The binder covers a helical surface of a HEPN domain-containing protein from Synechococcus. Hydrophobic side chains lie there among histidines, with basic residues toward one side, and glutamines and a glutamate toward the other.

The target sequence: MRTLSTTSDKAKLLDKARHFFVQAEARAREGNLQQAAELIVHGLHCEHRAARLGPQVLQLIKSS

The starting binder, a nanobody: EVQLLESGGGEVQPGGSLRLSCAASGFTVSDEWMSWYRQAPGKQREWVSTILDDGGTLYAESVKGRFTISRDNAKNTLYLQMSSLRAEDTAVYYCAKRLDNDDDSPENSLSWGQGTLVTVKP

Co-folded model of the target and the binder:
């Protein structure tokens, strides 16, 4: 059984997802649609992992 | 320990069908995003299909309508039903599980099986 990660782990996963999506956009602009699709799946998986973690409460309080 | 064992590859005529299997151990297939990839000789590995933990499916455009990803949760096994096979589908097919690690490389973010060869004769 894995313990839940901290909210900073959520932010890291969301940043990793964004990185994959930026790379996917670059591959798509080059015409490499198969590589772009793979990068999108990786990014979506990072977002899925992040969604299973709790929110970053202190950052949310500061933002509001 | 995560283990993935692909099987079901072989030689087939154009237009034929095969079903690939991936027997999984060390984790529950239905809890994960499971994928099929393939690599033809001299080419980069390419993504084929993914089944999500909620049962949703995604396909590369080159295989959409011809391949179906599925799983049997009782057998903890992933499948790829391939139909209308073409010469360009010739490749080693890999079952893959996504890892929870910090690596940014797609290749290092996956645990791979040993692969099963599919040959579509010209």
């Amino acid at each position: 059984m894995r313990t839940l990660s901290t909210t900073s782990d959520k932010a890291k996963l969301l940043d990793k997802a964004r990185h994959f999506f930026v790379q996917a956009e670059a591959r798509a602009r080059e015409g490499n649609l198969q590589q772009a699709a793979e990068l999108i799946v990786h990014g979506l998986h990072c977002e899925h992992r992040a969604a299973r973690l709790g929110p970053q409460v202190l950052q949310l309080i500061k933002s509001s | 320990e995560v283990q993935l064992l692909e099987s079901g590859g072989g030689e087939v005529q154009p237009g034929g069908s095969l079903r690939l299997s991936c027997a999984a151990s060390g984790f529950t297939v239905s809890d994960e995003w499971m994928s099929w990839y393939r690599q033809a000789p001299g080419k980069q590995r390419e993504w084929v299909s993914t089944i999500l933990d909620d049962g949703g499916t995604l396909y590369a455009e080159s295989v959409k309508g011809r391949f179906t990803i599925s799983r049997d949760n009782a057998k903890n096994t992933l499948y790829l039903q391939m139909s209308s096979l073409r010469a360009e589908d010739t490749a080693v097919y890999y079952c893959a599980k996504r890892l929870d690690n910090d690596d940014d490389s797609p290749e290092n973010s996956l645990s791979w099986g040993q692969g099963t060869l599919v040959t579509v004769k010209p």

Numbering runs sequentially along each chain and follows no antibody scheme. All structures and binding effects here are computed, not measured, and could be mistaken. Each design edits the template, meaning the best binder so far.

## Design 1: W33L and R98F

Q: The starting nanobody has no reliable placement on the target. What comes of W33L in its CDR1 loop and R98F in CDR3?

A: Computed binding goes up, and this becomes the template. Leu33 lies against target Leu44, His45 and His48, and Phe98 against target Val41, His42 and His45. A neutral ring plausibly suits that patch better than a charged arginine, though the edits are not tested separately.

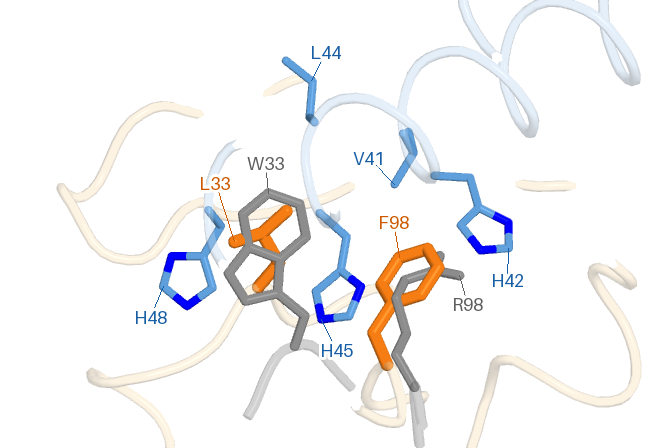
W33L and R98F by target Val41, His42, Leu44, His45 and His48, with old side chains gray, new ones orange and target residues blue. In every panel, a dashed line is a polar contact in that particular model; the discussion ignores those that don't recur across predictions.

## Design 2: L33W and N101D

Q: Leu33 touches target Leu44, His45 and His48, while Asn101 in CDR3 has a backbone hydrogen bond with target Arg49. How do L33W and N101D fare?

A: The design is superior by the score, and both edits carry forward. Trp33 also reaches target Val41, and Asp101 keeps the backbone bond. Binder Tyr37 gains hydrogen bonds to target Glu38 and His42, although some contacts with target His48 and Arg52 disappear. The broader ring, the negative charge near arginine, or both may help.

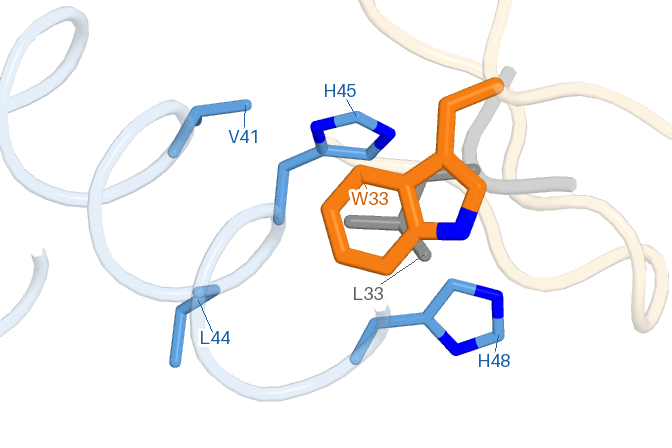
L33W beside target Val41, Leu44, His45 and His48.

## Design 3: F98I and P106L

Q: In CDR3, Phe98 covers target Val41, His42 and His45, and Pro106 rests on target Phe20 and His42. What do F98I and P106L do?

A: Computed binding goes down. Ile98 misses target Val41, Leu106 trades target Phe20 for Glu38 and Leu39, and binder Tyr37 loses its bond to target His42. Isoleucine may fill the ring's space poorly.

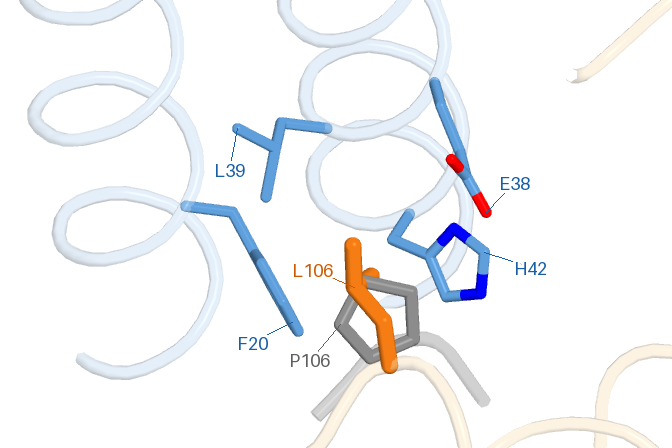
P106L beside target Phe20, Glu38, Leu39 and His42.

## Design 4: L58Y and F98W

Q: Leu58 in CDR2 grazes target Val41, while Phe98 meets target Val41, His42 and His45. What about the larger side chains of L58Y and F98W?

A: This pair is inferior by the score. Tyr58 only brushes target Leu44. Trp98 keeps the same partners, but binder Trp33 loses target Val41 and binder Tyr37 its bond to target His42, suggesting that extra bulk displaces neighbours.

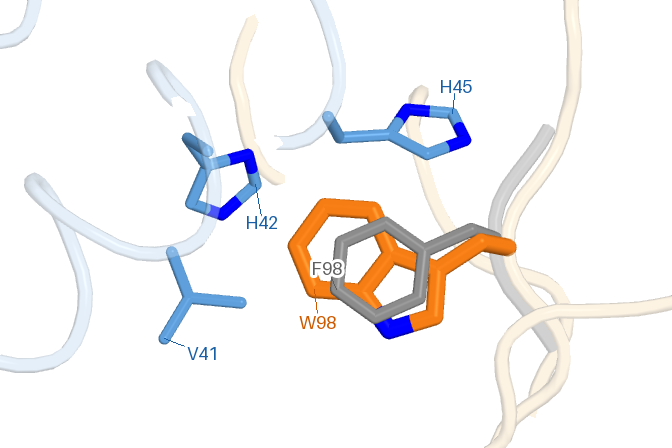
F98W with target Val41, His42 and His45.

## Design 5: L99W and D100I

Q: In CDR3, Leu99 skims target His45 and Arg49, and Asp100 forms salt bridges with target Arg49 and Arg52. What follows from L99W and D100I?

A: Computed binding drops. Trp99 hardly engages the target. Ile100 lies against target Leu13, His45 and Arg49, but this packing probably cannot repay the lost salt bridges and backbone bonds.

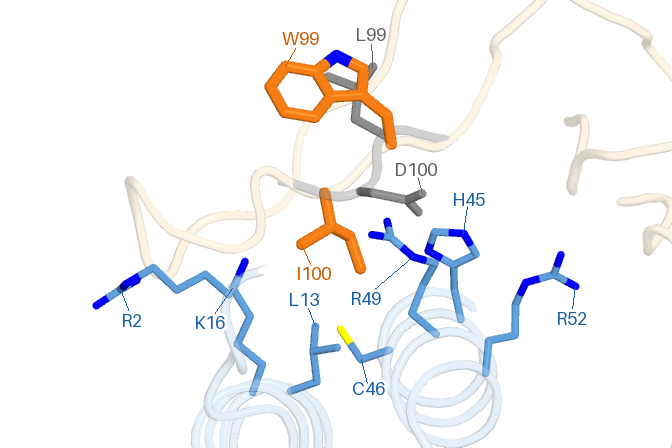
D100I and L99W near target Leu13, His45, Arg49 and Arg52.

## Design 6: W33E and D103W

Q: Trp33 spans target Val41, Leu44, His45 and His48, and Asp103 in CDR3 has a backbone bond with target Lys16. How do W33E and D103W compare?

A: They are far inferior by the score, leaving no dependable bound structure. A likely cause is glutamate, whose charge is costly to bury against valine and leucine, though D103W may contribute.

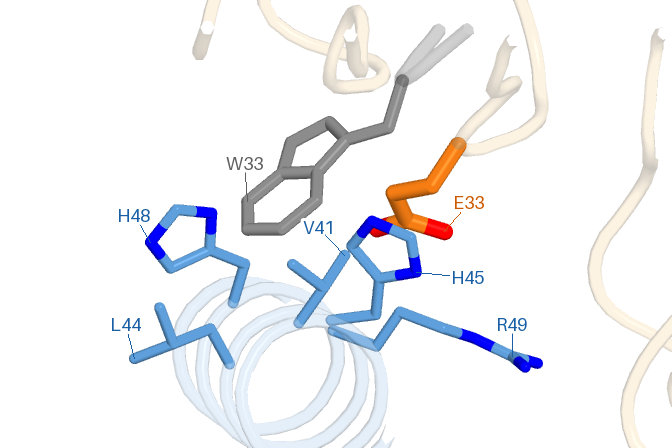
W33E near target Val41, Leu44, His45 and His48.

## Design 7: T50R and F98H

Q: Thr50 in CDR2 touches target Val41, and Phe98 touches target Val41, His42 and His45. What happens with T50R and F98H?

A: Computed binding falls steeply, and the binder's position becomes uncertain. Both edits bring more polar groups toward the target's valine, which may spoil a hydrophobic cluster.

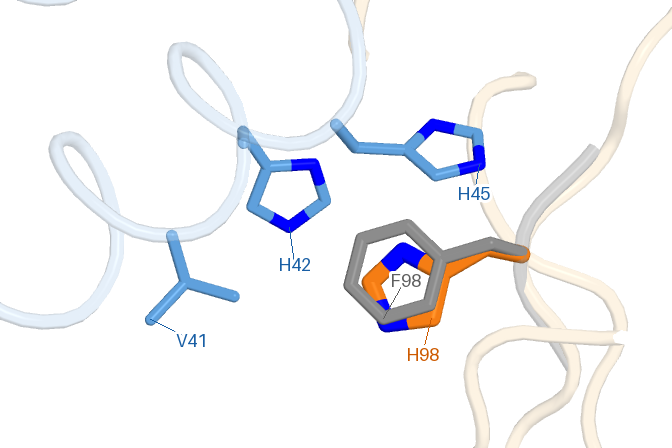
F98H, overlaid on the template's pose, with target Val41, His42 and His45.

## Design 8: W33V and F98N

Q: Together, Trp33 and Phe98 cover target Val41, His42, Leu44, His45 and His48. Where do W33V and F98N lead?

A: To a design far inferior by the score, with no trustworthy placement. The smaller replacements presumably leave too much of the helix uncovered.

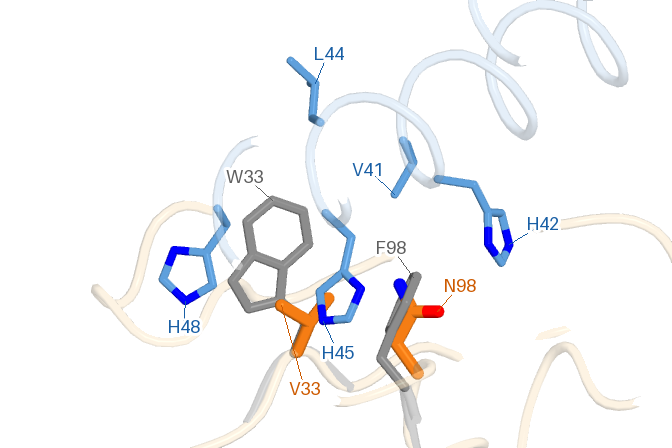
F98N and W33V, overlaid on the template's pose, with target Val41, His42, Leu44, His45 and His48.

## Design 9: L58M and L110I

Q: Leu58 just reaches target Val41, and Leu110 in CDR3 sits against target His42. Do the conservative edits L58M and L110I matter?

A: Yes, computed binding goes down. Met58 meets target Val41 more fully and Ile110 still touches target His42, so the contacts do not explain the decline.

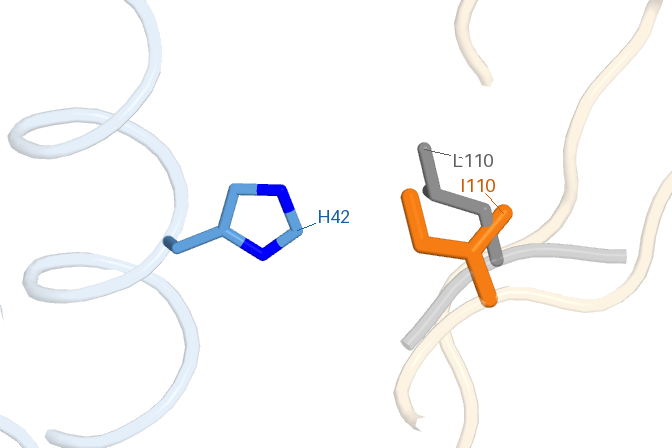
L110I beside target His42.

## Design 10: F98V and P106G

Q: Phe98 lies on target Val41, His42 and His45, and Pro106 on target Phe20 and His42. What is the effect of F98V and P106G?

A: The result is far inferior by the score, and no convincing complex emerges. Both edits remove packing surface, and glycine may loosen a loop that proline restrains.

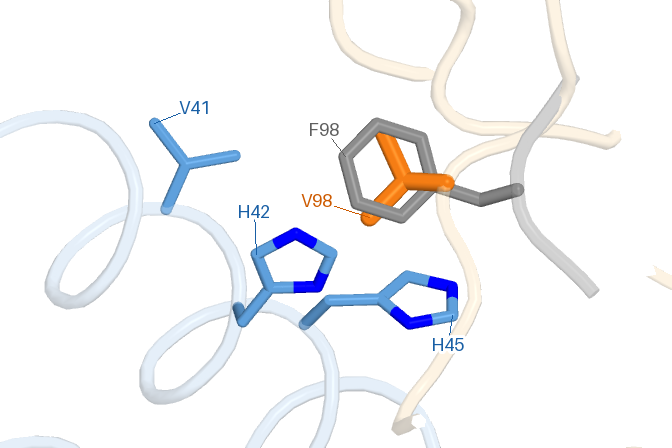
F98V with target Val41, His42 and His45.

## Design 11: F98T and P106L

Q: Take the same binder residues, Phe98 and Pro106, which share target His42. What if the edits are F98T and P106L?

A: Computed binding goes down sharply, with no reliable arrangement. Design 3 differs only in having isoleucine at binder position 98 and suffers less, so the smaller, polar threonine seems the poorer match.

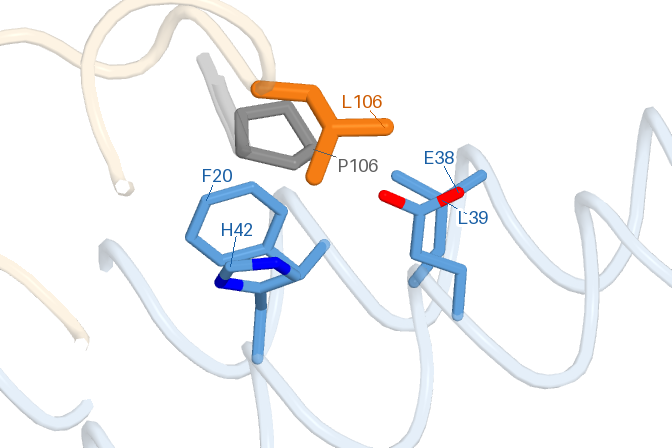
P106L near target Phe20, Glu38, Leu39 and His42.

## Design 12: F98L and D103Q

Q: Phe98 contacts target Val41, His42 and His45, and Asp103 has its backbone bond with target Lys16. How about F98L and D103Q?

A: By the score, the design is inferior. Gln103 preserves the backbone bond, and binder Arg45 gains a salt bridge with target Glu38, but Leu98 falls short of target Val41. The shorter reach or the lost negative charge could be responsible.

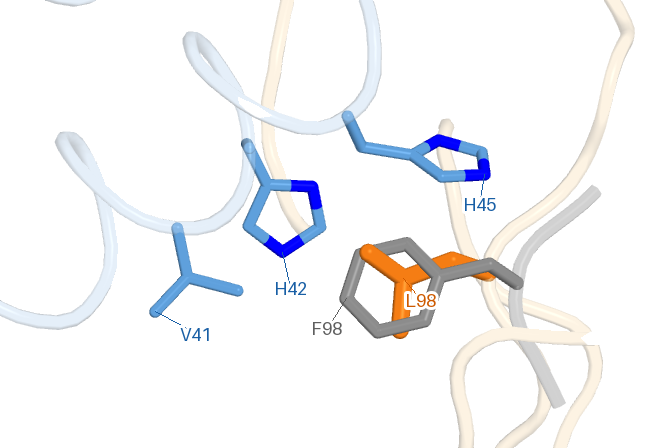
F98L beside target Val41, His42 and His45.

## Design 13: D53S and S109R

Q: Asp53 in CDR2 hydrogen-bonds to target His48, and Ser109 in CDR3 lightly touches target His42. What do D53S and S109R bring?

A: Computed binding goes up, making this the new template. Ser53 only grazes target His48, while Arg109 lies against target Phe20, despite the like charges of target Lys16 and Arg49 nearby. Target Lys16 gains a salt bridge with binder Asp104 and loses its backbone bond with binder Asp103. The new packing and pairing may outweigh the repulsion, but neither edit is isolated.

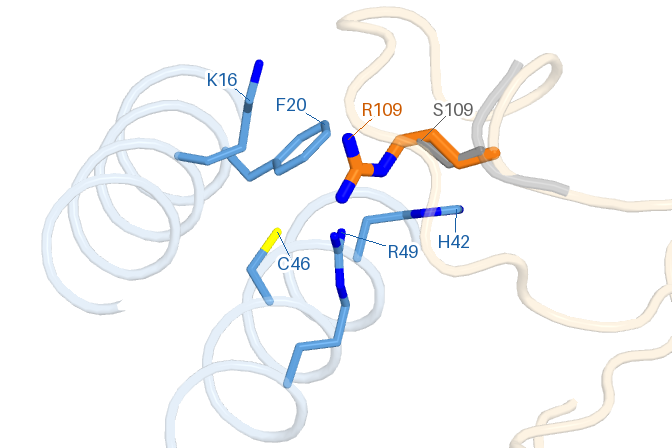
S109R among target Lys16, Phe20, His42 and Arg49.

## Design 14: D101Y and P106H

Q: Asp101 has a backbone bond with target Arg49, and Pro106 rests on target Phe20 and His42. What results from D101Y and P106H?

A: The design is far inferior by the score. The binder shifts, Tyr101 meets target Lys16, and His106 finds no lasting partner. Binder Asp102 and Asp104 lose their salt bridges, suggesting that the loop no longer presents its acids well.

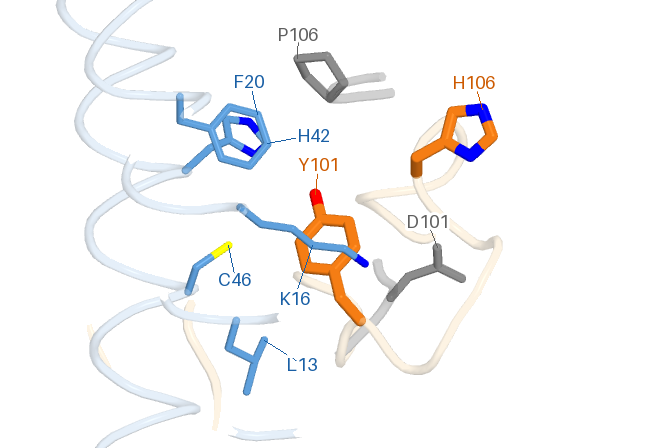
P106H and D101Y near target Lys16, Phe20 and His42, with the template overlaid on the new pose.

## Design 15: W33M and F98L

Q: Trp33 and Phe98 both touch target Val41 and His45. How do W33M and F98L, still hydrophobic but not aromatic, perform?

A: Computed binding falls a long way. Both new side chains lose target Val41 while keeping their other partners, and binder Tyr37 and Glu46 lose hydrogen bonds. New polar contacts with target His48 and Arg52 do not compensate. Size and shape seem to matter beyond hydrophobicity.

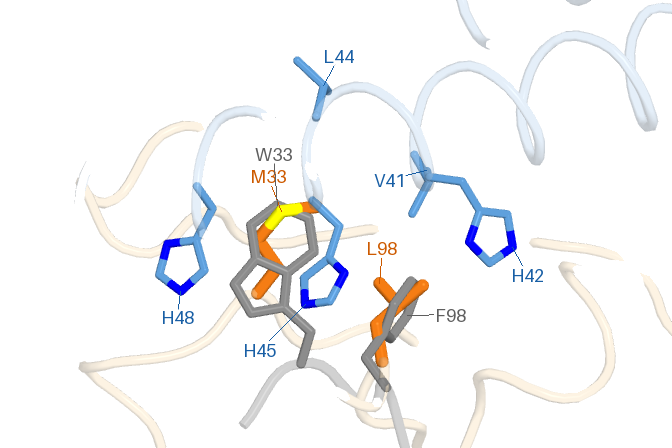
W33M and F98L with target Val41, His42, Leu44, His45 and His48.

## Design 16: F98I and P106L

Q: Phe98 still covers target Val41, His42 and His45, and Pro106 target Phe20 and His42. What do F98I and P106L do on the present template?

A: They are again inferior by the score. Leu106 now keeps target Phe20 and His42 while adding Glu38 and Leu39, but Ile98 retains only target His45. Wider contact by the leucine apparently cannot offset thinner central packing.

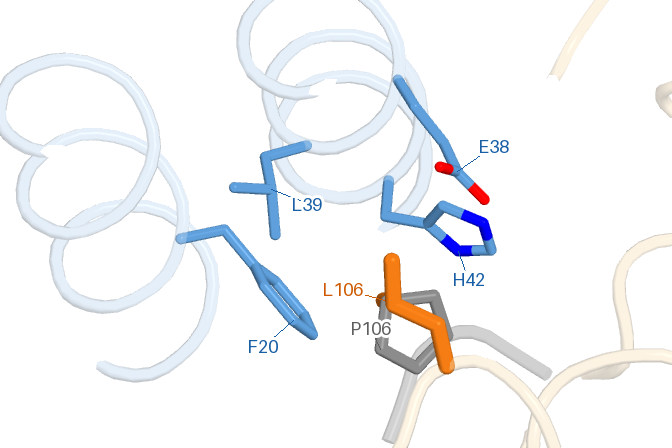
P106L with target Phe20, Glu38, Leu39 and His42.

## Design 17: F98N and L110Y

Q: Phe98 and Leu110 both lean on target His42, with Phe98 also reaching target Val41 and His45. What comes of F98N and L110Y?

A: Computed binding plunges, and the binder cannot be placed with confidence. As in design 8, asparagine may be too small and polar, though tyrosine's part is unknown.

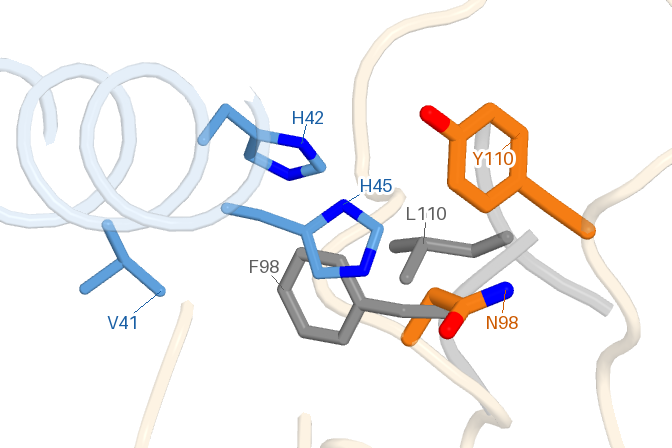
F98N and L110Y, overlaid on the template's pose, with target Val41, His42 and His45.

## Design 18: D102I and D104N

Q: In CDR3, Asp102 has a salt bridge with target Arg49 and a backbone bond with target Lys16, which also pairs with binder Asp104. How do D102I and D104N fare?

A: They are far inferior by the score. Both new residues merely brush target Lys16. Removing the acids erases those salt bridges and may leave the repulsion felt by binder Arg109 less well balanced.

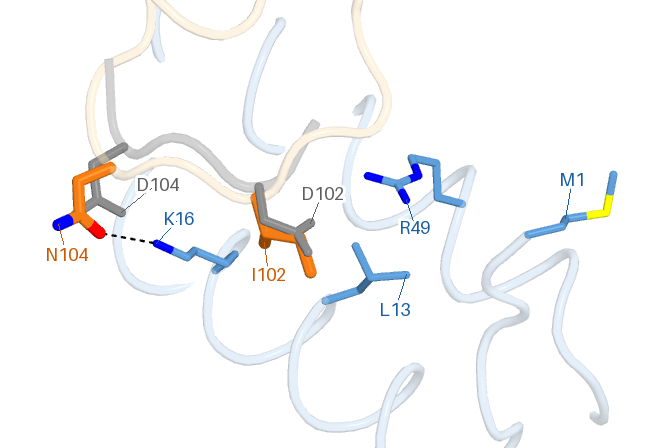
D102I and D104N near target Leu13, Lys16 and Arg49.

## Design 19: W33G and D101Q

Q: Trp33 lies across target Val41, Leu44, His45 and His48, and Asp101 has its backbone bond with target Arg49. What happens with W33G and D101Q?

A: Computed binding goes down greatly. The binder sits differently, with a backbone bond between Gly33 and target Glu47 and no consistent contact for Gln101. Losing the tryptophan ring probably removes an anchor.

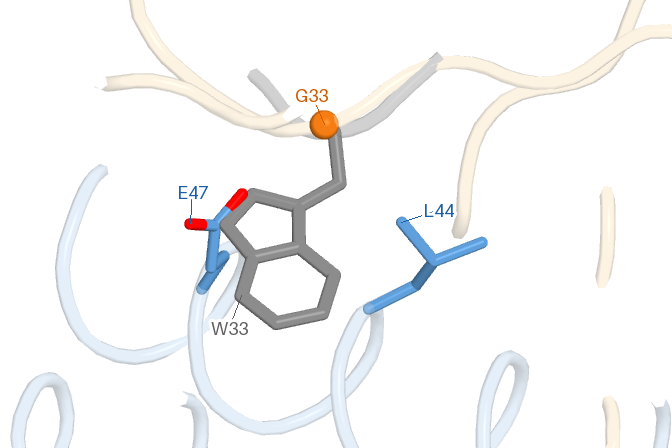
W33G near target Leu44 and Glu47, with the template overlaid on the new pose.

## What the predictions favor

Design 13 is the best overall, carrying D53S, R98F, N101D and S109R. It is far superior to the start by the score, and its interface is predicted with moderate confidence.

Its sequence: EVQLLESGGGEVQPGGSLRLSCAASGFTVSDEWMSWYRQAPGKQREWVSTILSDGGTLYAESVKGRFTISRDNAKNTLYLQMSSLRAEDTAVYYCAKFLDDDDDSPENRLSWGQGTLVTVKP

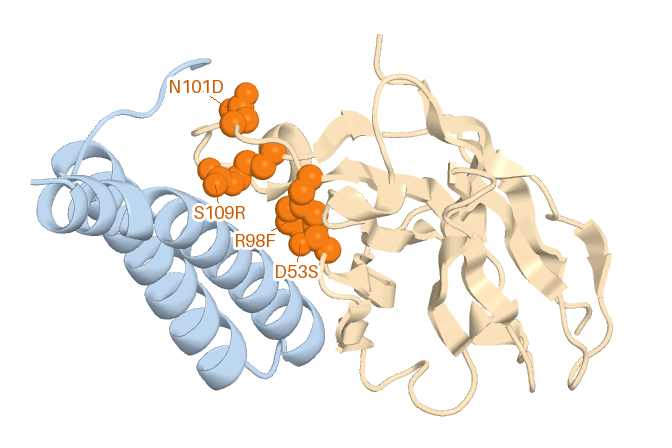
The final complex, with the target pale blue, the binder pale orange and side chains that differ from the start as orange spheres.

The predictions favor an aromatic centre, with binder Trp33 and Phe98 covering the target helix from Val41 to His48 and both reaching Val41. Beside it, they favor an acidic CDR3, whose Asp100, Asp102 and Asp104 pair with the target's basic patch of Lys16, Arg49 and Arg52.

Binder Pro106, Arg109 and Leu110 extend the packing over target Phe20 and His42, and binder Trp47 and Thr50 help enclose target Val41. The framework supplies hydrogen bonds, from Tyr37 to target Glu38 and His42, and from Glu46 and Ser62 to target Gln34.

Because edits come in pairs, most lessons about single positions are inferences. Within that limit, the predictions favor keeping the binder's proline at 106 and its loop acids, and avoiding smaller or charged residues at 33 and aliphatic, polar or bulkier replacements for phenylalanine at 98.